Side-chain swaps in an antibody Fv directed at a Natrinema HalOD1 domain

The target was the HalOD1 output domain-containing protein from Natrinema.

Target sequence: MTKNENGRIHRFDSIADETPTEAVIRSHASLRDKQPIDLSPLADAIPCNALNALVNTGDEVTVTFTYEGTQTTVHGDGEIVIHEPA

Starting Fv, numbered sequentially along each chain: VH: QVQLQQSGAEVKKPGESLKISCKGSGYSFTVSFIGWVRQMPGKGLEWMGIILPGADYIRYSPSFQGQVTISADKSISTAYMQWSSLKASDTAMYYCARTSFYIGIIVRSDDDDPEEIWGQGTMVTVSS VL: DIQMTQSPSTLSASVGDRVTITCRASQSVSSGLAWYQQKPGKAPKLLIYQASTLQSGVPSRFSGSESGTEFTLTISSLQPDDFATYYCQQQWSEPFTFGQGTKLEIK

Computed backbone of the complex, before any changes:
């Protein structure tokens, strides 16, 4: 059986002075070996102000949305989890 | 339990100002969207706009942009809709709703009930 | 803006009937479609979201389906409590427009 049946999970941490929006873009750019300018606009997948506000509300909040063909989850503690479908 | 309590019915004259309220309880007010919906007498539902109180993130339907102001006071878990100068055509029922879906998929705190809840409505009548 | 065209405007039916209500989007809304029930003098009640997912507490006789830009609400066996007005709403792209409504009346 192929590994693709289970999908793949990629984990990233935010870095100092980085907004949740910036962390999502950096994580996806790194995962795909691309520059941020080469990704689809994040604002088309989620309003960036809403993402930043929701994540910064508290450590136990998570926000999940579809971006770049993946399910992307942003945690209040600064972790970014990218789920590639099988 | 999650509840939205709206302010009472209003009878106003054209040109008067008005601010109506929508108070949330039983959930995390700042991390949930509050949508506003108008229903004119005998008519269908119209989406007016939405607010995310924790961010002061506010969006309006183009039909209502510049006609009303949506706001919130986080300290008392209350959202507002405000007119600076009412018109007879503002006569309608106004609903607020805690929306469970807005921008694709939003996963909130595990403590919150994800259920969509509506206020009971505020009837606004504007007549000479 | 995405227009939601709902049909029929009025539907007469008897208890026990299977009824369908259709909503057509003017462009793709993916599965971002909700169905609401509203009774006179009451706030709307969410029945279905994401085209086919039942809201908690909604009876299983309600179901939703999609085909392209057409969406269907089905009530498999109509009950007295189901006589109401039904609205679709697309929740994909602002403004989140409603259909014009379908009034379901007792025959």
């Amino acid at each position: 059986m192929t590994k693709n049946e289970n999908g793949r999970i990629h984990r990233f941490d935010s870095i100092a002075d980085e907004t949740p929006t910036e962390a999502v873009i950096r994580s996806h750019a790194s995962l795909r070996d691309k520059q941020p300018i080469d990704l689809s606009p994040l604002a088309d997948a989620i309003p960036c102000n809403a993402l930043n506000a929701l994540v910064n509300t508290g450590d136990e909040v998570t926000v999940t949305f579809t971006y770049e063909g993946t399910q992307t989850t942003v945690h209040g503690d600064g972790e970014i989890v990218i789920h590639e479908p099988a | 339990q999650v509840q939205l309590q709206q302010s009472g019915a209003e009878v106003k004259k054209p040109g008067e100002s008005l601010k109506i309220s929508c108070k949330g309880s039983g959930y995390s007010f700042t991390v949930s969207f509050i949508g506003w919906v108008r229903q004119m007498p005998g008519k269908g539902l119209e989406w007016m706009g939405i607010i995310l109180p924790g961010a002061d993130y506010i969006r309006y339907s183009p039909s209502f942009q510049g006609q009303v102001t949506i706001s919130a006071d986080k300290s008392i878990s209350t959202a507002y809709m405000q007119w600076s100068s009412l018109k007879a055509s503002d006569t309608a029922m106004y609903y607020c709703a805690r929306t469970s879906f807005y921008i694709g998929i939003i996963v909130r705190s595990d403590d919150d009930d994800p259920e969509e809840i509506w206020g009971q409505g505020t009837m606004v009548t504007v007549s000479s | 803006d995405i227009q939601m065209t709902q049909s029929p405007s009025t539907l007469s039916a008897s208890v026990g009937d299977r009824v369908t209500i259709t909503c057509r989007a003017s462009q793709s809304v993916s599965s971002g479609l909700a169905w609401y029930q509203q009774k006179p003098g009451k706030a709307p009640k969410l029945l279905i979201y994401q085209a086919s997912t039942l809201q908690s507490g909604v009876p299983s006789r309600f179901s939703g389906s999609e085909s392209g830009t057409e969406f269907t609400l089905t009530i498999s066996s109509l009950q007295p409590d189901d006589f109401a007005t039904y609205y679709c709403q697309q929740q994909w792209s602002e403004p989140f427009t409603f259909g014009q409504g379908t009034k379901l009346e007792i025959k």

All structures and binding effects described here were computed, not measured.

The first round introduced heavy p.Gly54Val, which was predicted to bind far more tightly. Gly54, in CDR-H2, had only grazed target Ala53, whereas valine packed against both Ala53 and Leu54 on a target helix. Neighbouring heavy Ala55 also gained contact with target Ala50. The branched side chain probably covered a nonpolar patch that glycine had left exposed. This variant became the working design.

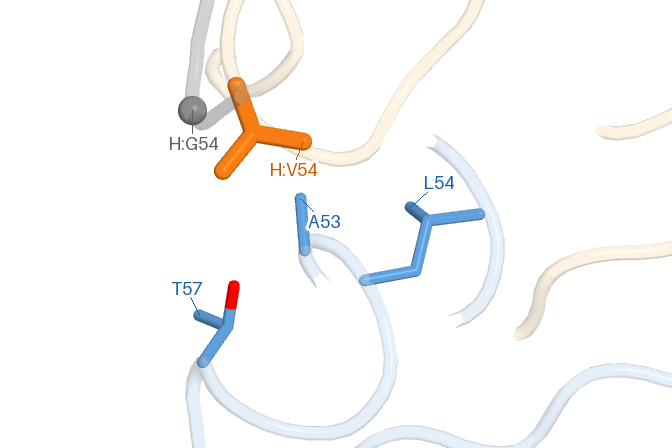
Heavy p.Gly54Val beside target Ala53, Leu54 and Thr57, with the old side chain gray, the new one orange and target residues blue. The close-ups each come from a single predicted structure, whose polar contacts are dashed; the description keeps to bonds found in a majority of the models.

Heavy p.Val54Pro + p.Ile106Leu + p.Ser109Thr was predicted to be neutral, and the working design stayed. Proline retained target Ala53 but gave up Leu54, while in CDR-H3 Thr109 rested more fully on target Val61 than serine had. Leu106 preserved the backbone-to-backbone hydrogen bond with Thr64 in a target strand. Small gains and losses may have cancelled.

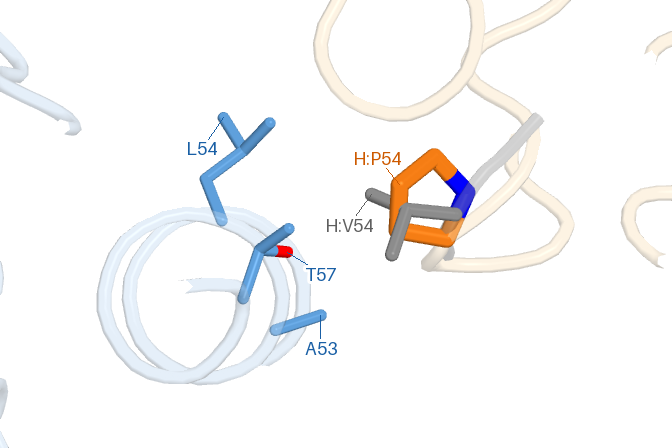
Heavy p.Val54Pro near target Ala53, Leu54 and Thr57.

Heavy p.Tyr57Leu + p.Ile105Leu + p.Ile106Thr came out behind in the prediction and was dropped. Tyr57 had lain against target Pro47, but leucine only brushed Asn49 and Ala50. Leu105 reached beyond target Ile46 to Pro47, Val63 and Phe65, heavy Tyr102 gained contact with Pro47, and Thr106 kept the backbone bond. However, heavy Ala55 lost target Ala50 and heavy Val107 lost target Val63. Broader packing in one place thus did not ensure a better design.

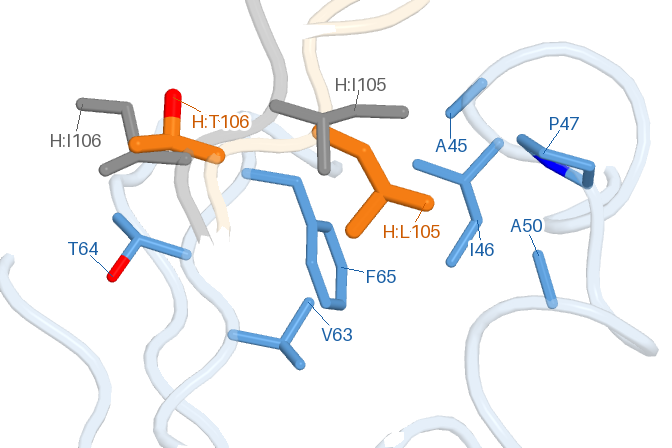
Heavy p.Ile105Leu + p.Ile106Thr with target Ile46, Pro47, Val63, Thr64 and Phe65.

The next round, heavy p.Tyr57Val + p.Gly104Gln + p.Ile106Tyr, was predicted to bind more weakly and was not kept. Valine left target Pro47 for slight contact with Asn49 and Ala50. Gln104 skimmed target Thr64 and Phe65 as glycine had, adding only a light touch on Thr66, and Tyr106 maintained the bond to Thr64. Aromatic rings often stack well on proline, so removing Tyr57 may have contributed, although no swap was isolated.

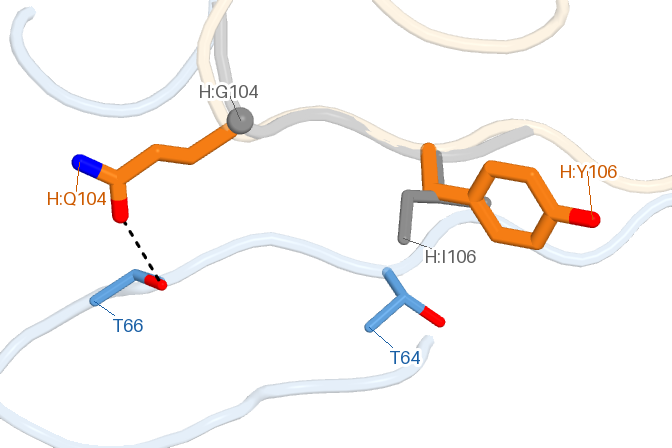
Heavy p.Ile106Tyr + p.Gly104Gln beside target Thr64 and Thr66.

Heavy p.Arg108Ile + p.Ser109Val + p.Asp110Lys was predicted to boost binding. Ile108 kept the backbone hydrogen bond that arginine had made with target Thr62, and Val109 turned a glancing contact with Glu60 into packing. Asp110 had lacked any stable contact, but Lys110 lay against target Glu60 and bonded to it backbone to backbone. Heavy Val107 lost target Val63. Longer strand pairing and the removal of a negative charge near Glu60 could both have helped. All three swaps entered the working design.

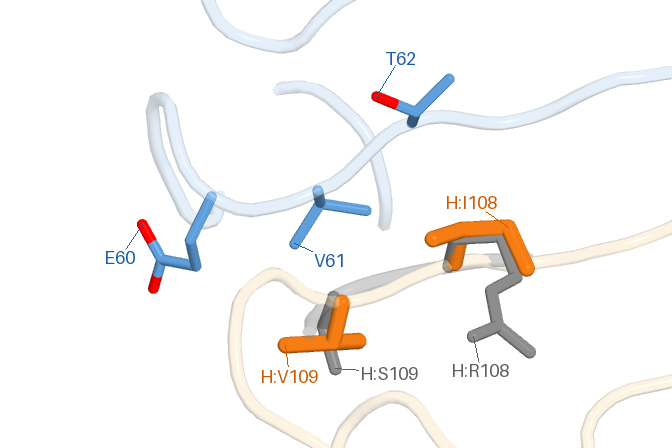
Heavy p.Arg108Ile + p.Ser109Val alongside target Glu60, Val61 and Thr62.

With heavy p.Tyr57Val + p.Ile105Trp, the Fv was predicted to bind worse. Tryptophan retained target Ile46, added Pro47 and Ala50, and formed a hydrogen bond to the backbone of Ala45. Val57 again left target Pro47 and only grazed Ala50. Either the new contacts failed to offset the missing tyrosine or the bulky indole carried a cost of its own. Both swaps were discarded.

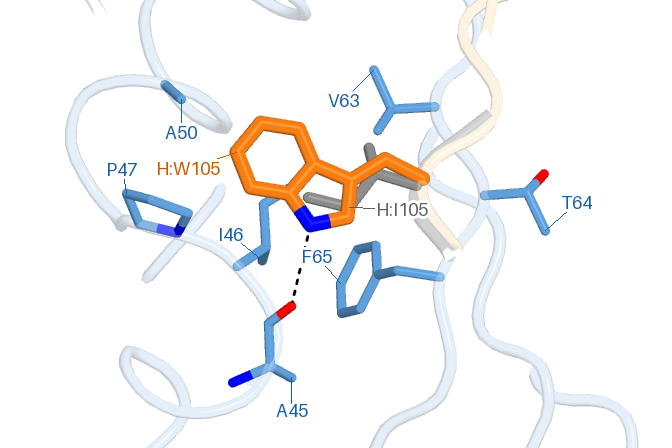
Heavy p.Ile105Trp among target Ala45, Ile46, Pro47 and Ala50.

Heavy p.Gly104Pro + p.Ile105Pro + p.Ile108Thr was predicted to be strongly deleterious and was rejected. The Fv shifted on the target, neither proline held a stable contact, and Thr108 kept only a faint touch on target Thr62 in place of the backbone bond. Heavy Val107 lost target Leu54, Val109 lost Glu60, and the backbone bond from Lys110 to Glu60 disappeared. Proline restricts the backbone and lacks an amide hydrogen, so two in succession plausibly pulled CDR-H3 out of its strand pairing.

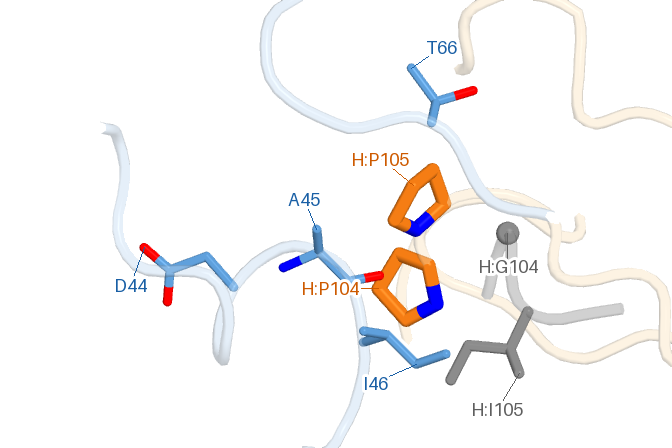
Heavy p.Ile105Pro + p.Gly104Pro near target Asp44, Ala45, Ile46 and Thr66, with the old binder laid onto the new pose.

Heavy p.Tyr57Gly + p.Ile106Val + p.Ile108Met left predicted binding about the same and was not adopted. Val106 and Met108 preserved the backbone bonds to target Thr64 and Thr62. Gly57 lost target Pro47 and gained nothing in exchange. The tyrosine was therefore dispensable in this combination, and loss of its contact could not by itself account for the earlier setbacks.

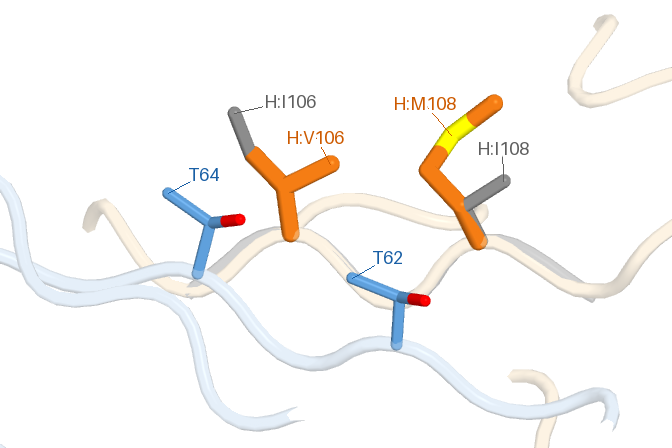
Heavy p.Ile106Val + p.Ile108Met opposite target Thr62 and Thr64.

In the following round, heavy p.Val54Ser + p.Tyr57Phe + p.Ile105Pro fell far behind in the prediction. Phe57 still met target Pro47, but Ser54 traded packing on Ala53 and Leu54 for light contact with Ala53 and Thr57, and Pro105 let go of Ile46. The pose moved, and the backbone bond to target Thr64 passed from heavy Ile106 to Val107, suggesting a slip in strand register. Heavy Ala55 and Val107 also lost target Ala50 and Leu54, respectively. Proline at 105 was common to both shifted poses, though a polar residue at 54 may have added to the damage. The working design stood.

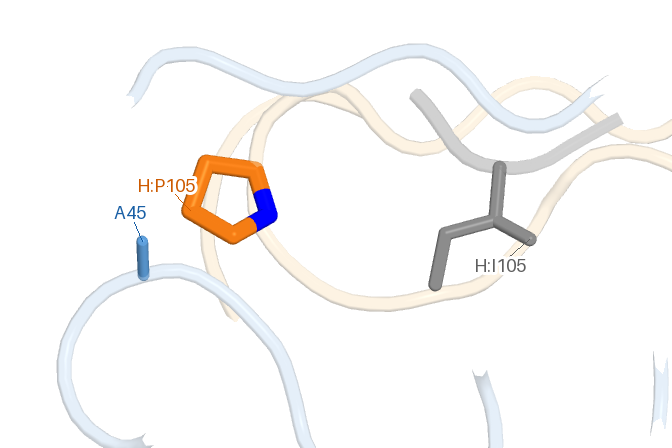
Heavy p.Ile105Pro near target Ala45, with the old binder laid onto the new pose.

Tested alone, heavy p.Ile106Thr was predicted to be neutral and was not carried forward. Threonine made the same backbone bond to target Thr64 as isoleucine. This position appeared to contribute mainly through its main chain, which also suggested that this swap had not caused the third round's decline.

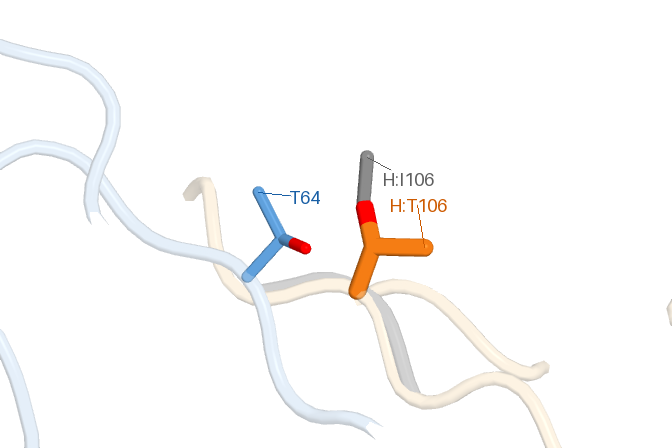
Heavy p.Ile106Thr opposite target Thr64.

Heavy p.Leu52Phe + p.Val109Leu + p.Lys110Arg was predicted to bind much more weakly and was set aside. Phe52 added target Ala50 to the existing Leu54 contact, heavy Ala55 gained target Asn49, and Leu109 moved from Glu60 to Val61. Arg110 formed a salt bridge with target Glu60, replacing lysine's packing and backbone bond. An exposed ion pair may have been a poor substitute for strand pairing, but crowding by the other, larger side chains could not be excluded.

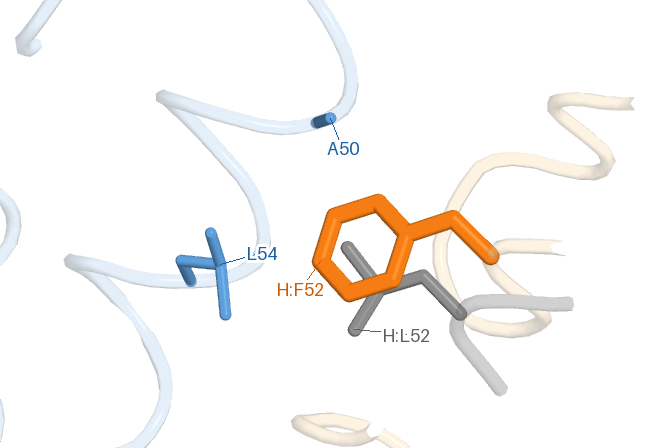
Heavy p.Leu52Phe beside target Ala50 and Leu54.

The pair heavy p.Ile106Thr + p.Val107Ile produced no clear change in predicted binding, so the working design remained. Thr106 kept the bond to target Thr64, and Ile107 sat against Leu54 as valine had. Heavy Val31 gained target Val61, while heavy Val109 lost Glu60. The site at 107 seemed to accommodate an extra methylene without profiting from it.

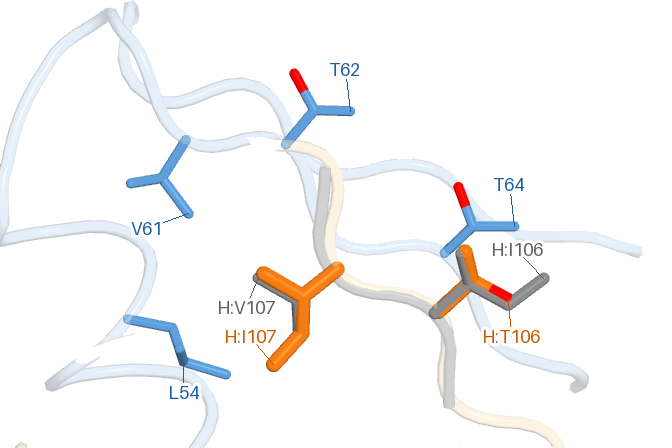
Heavy p.Ile106Thr + p.Val107Ile with target Leu54, Val61, Thr62 and Thr64.

Heavy p.Val107Ile + p.Val109Ala was predicted to diminish binding and was dropped. Ile107 again met target Leu54, whereas Ala109 only brushed Glu60 and Val61. Because Ile107 had just been tolerated, alanine was the likelier cause. Packing between 109 and Glu60 had also vanished in that neutral round, so alanine's lower strand propensity may have mattered more than this contact.

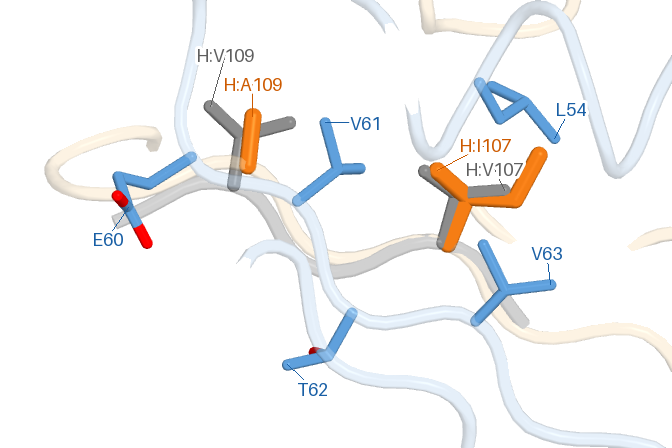
Heavy p.Val107Ile + p.Val109Ala near target Leu54, Glu60, Val61, Thr62 and Val63.

The single swap heavy p.Val107Tyr was predicted to bind far worse and was rejected. Tyrosine gave up valine's packing against target Leu54 and merely skimmed Thr62 and Val63, and heavy Val109 lost Glu60. The space between the target's helix and strand apparently suited valine or isoleucine but not a large ring with a polar tip.

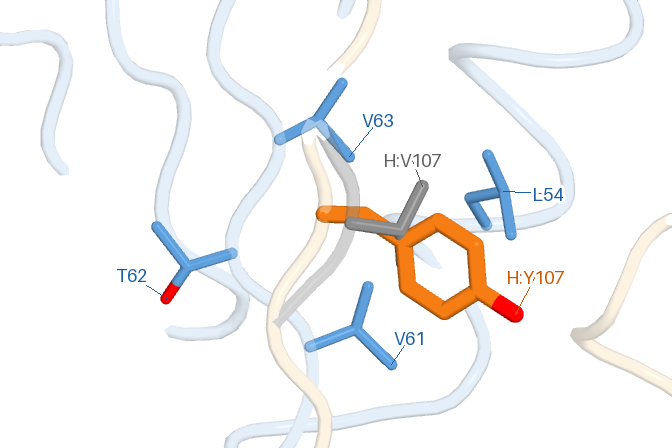
Heavy p.Val107Tyr among target Leu54, Val61, Thr62 and Val63.

For heavy p.Val54Leu + p.Gly104Ser + p.Ile106Lys, the prediction was strongly deleterious, and none of the swaps was retained. Leu54 still contacted target Ala53 and Leu54, Lys106 kept the bond to Thr64, and Ser104 added a hydrogen bond to the backbone of Thr66. Elsewhere, heavy Val31 lost target Thr57 and heavy Val109 lost Glu60. These modest changes did not explain so large a decline.

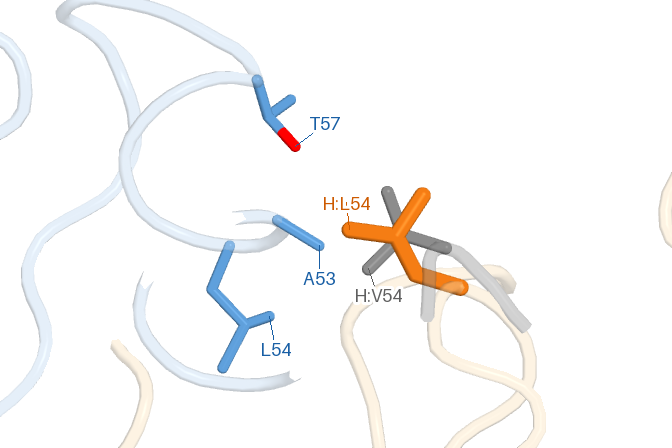
Heavy p.Val54Leu beside target Ala53, Leu54 and Thr57.

Heavy p.Ile108Thr + light p.Gly32Asp came out ahead in the prediction and became the working design. Thr108 kept the backbone bond to target Thr62, so its earlier loss had probably been due to the accompanying prolines. Light position 32, in CDR-L1, had no stable target contact before or after. Threonine suits an exposed strand and aspartate might have influenced the loops indirectly, but the contacts did not reveal the source of the gain.

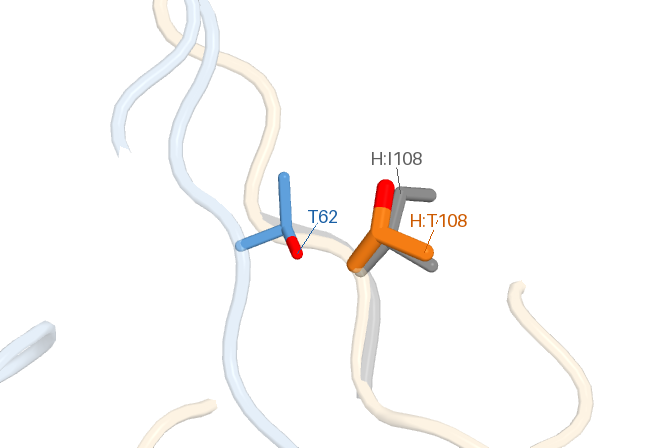
Heavy p.Ile108Thr opposite target Thr62.

On this background, heavy p.Ile106Thr was again predicted to be neutral and was not kept. The backbone bond to target Thr64 persisted, consistent with little dependence on the isoleucine side chain.

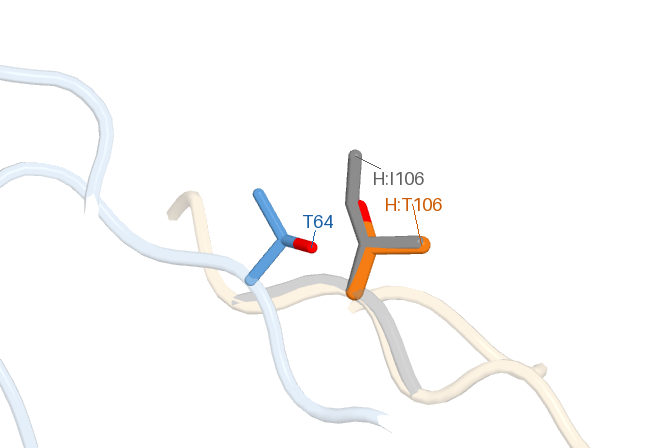
Heavy p.Ile106Thr next to target Thr64.

Light p.Trp92Tyr made no appreciable difference to predicted binding and was not adopted. Neither aromatic residue at this CDR-L3 position held a stable contact with the target, which probably left little for the swap to affect.

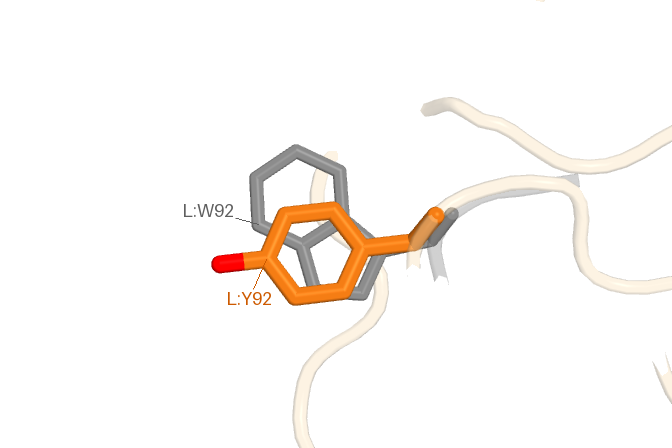
Light p.Trp92Tyr, with no target residue close enough to be drawn.

The best design overall carried heavy p.Gly54Val + p.Arg108Thr + p.Ser109Val + p.Asp110Lys and light p.Gly32Asp. It was predicted to bind far more tightly than the starting Fv, and its interface was modelled with confidence.

Final sequence: VH: QVQLQQSGAEVKKPGESLKISCKGSGYSFTVSFIGWVRQMPGKGLEWMGIILPVADYIRYSPSFQGQVTISADKSISTAYMQWSSLKASDTAMYYCARTSFYIGIIVTVKDDDPEEIWGQGTMVTVSS VL: DIQMTQSPSTLSASVGDRVTITCRASQSVSSDLAWYQQKPGKAPKLLIYQASTLQSGVPSRFSGSESGTEFTLTISSLQPDDFATYYCQQQWSEPFTFGQGTKLEIK

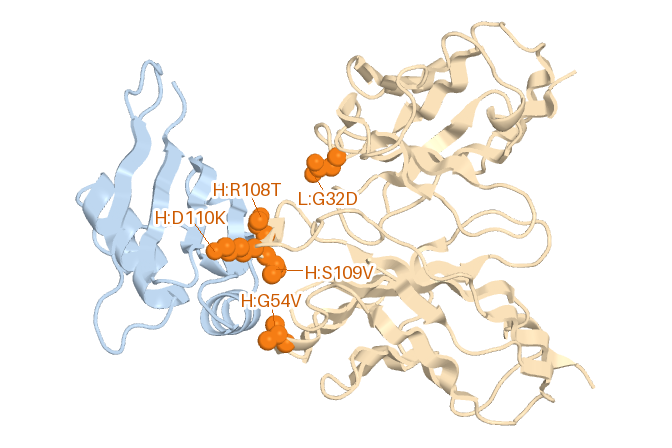
The whole final complex, with the target pale blue, the binder pale orange and side chains that differ from the start as orange spheres.

Overall, the predictions favored a heavy chain that covered the target's nonpolar helical face and paired with its adjacent strand. Heavy Val31, Leu52, Val54 and Val107 converged on target Leu54, with Ala55 against Ala50, Ile105 against Ile46 and Tyr57 against Pro47. Compact hydrophobic side chains suited this surface, most clearly valine at heavy 54 and valine or isoleucine at 107. Tyrosine was the safer choice at 57, though it was not indispensable.

Along the strand, the predictions favored backbone hydrogen bonds from heavy 106, 108 and 110 to target Thr64, Thr62 and Glu60. Positions 106 and 108 accepted several side chains, and the best design had threonine at 108, valine at 109 and lysine at 110. The clearest things to avoid were tyrosine at heavy 107 and, on evidence from combined swaps, proline at 105. Alanine at 109 and replacements for Gly104 also appeared only in designs predicted to bind worse. Extra contacts, even a hydrogen bond or salt bridge, did not reliably improve predicted binding when existing packing or strand pairing was lost.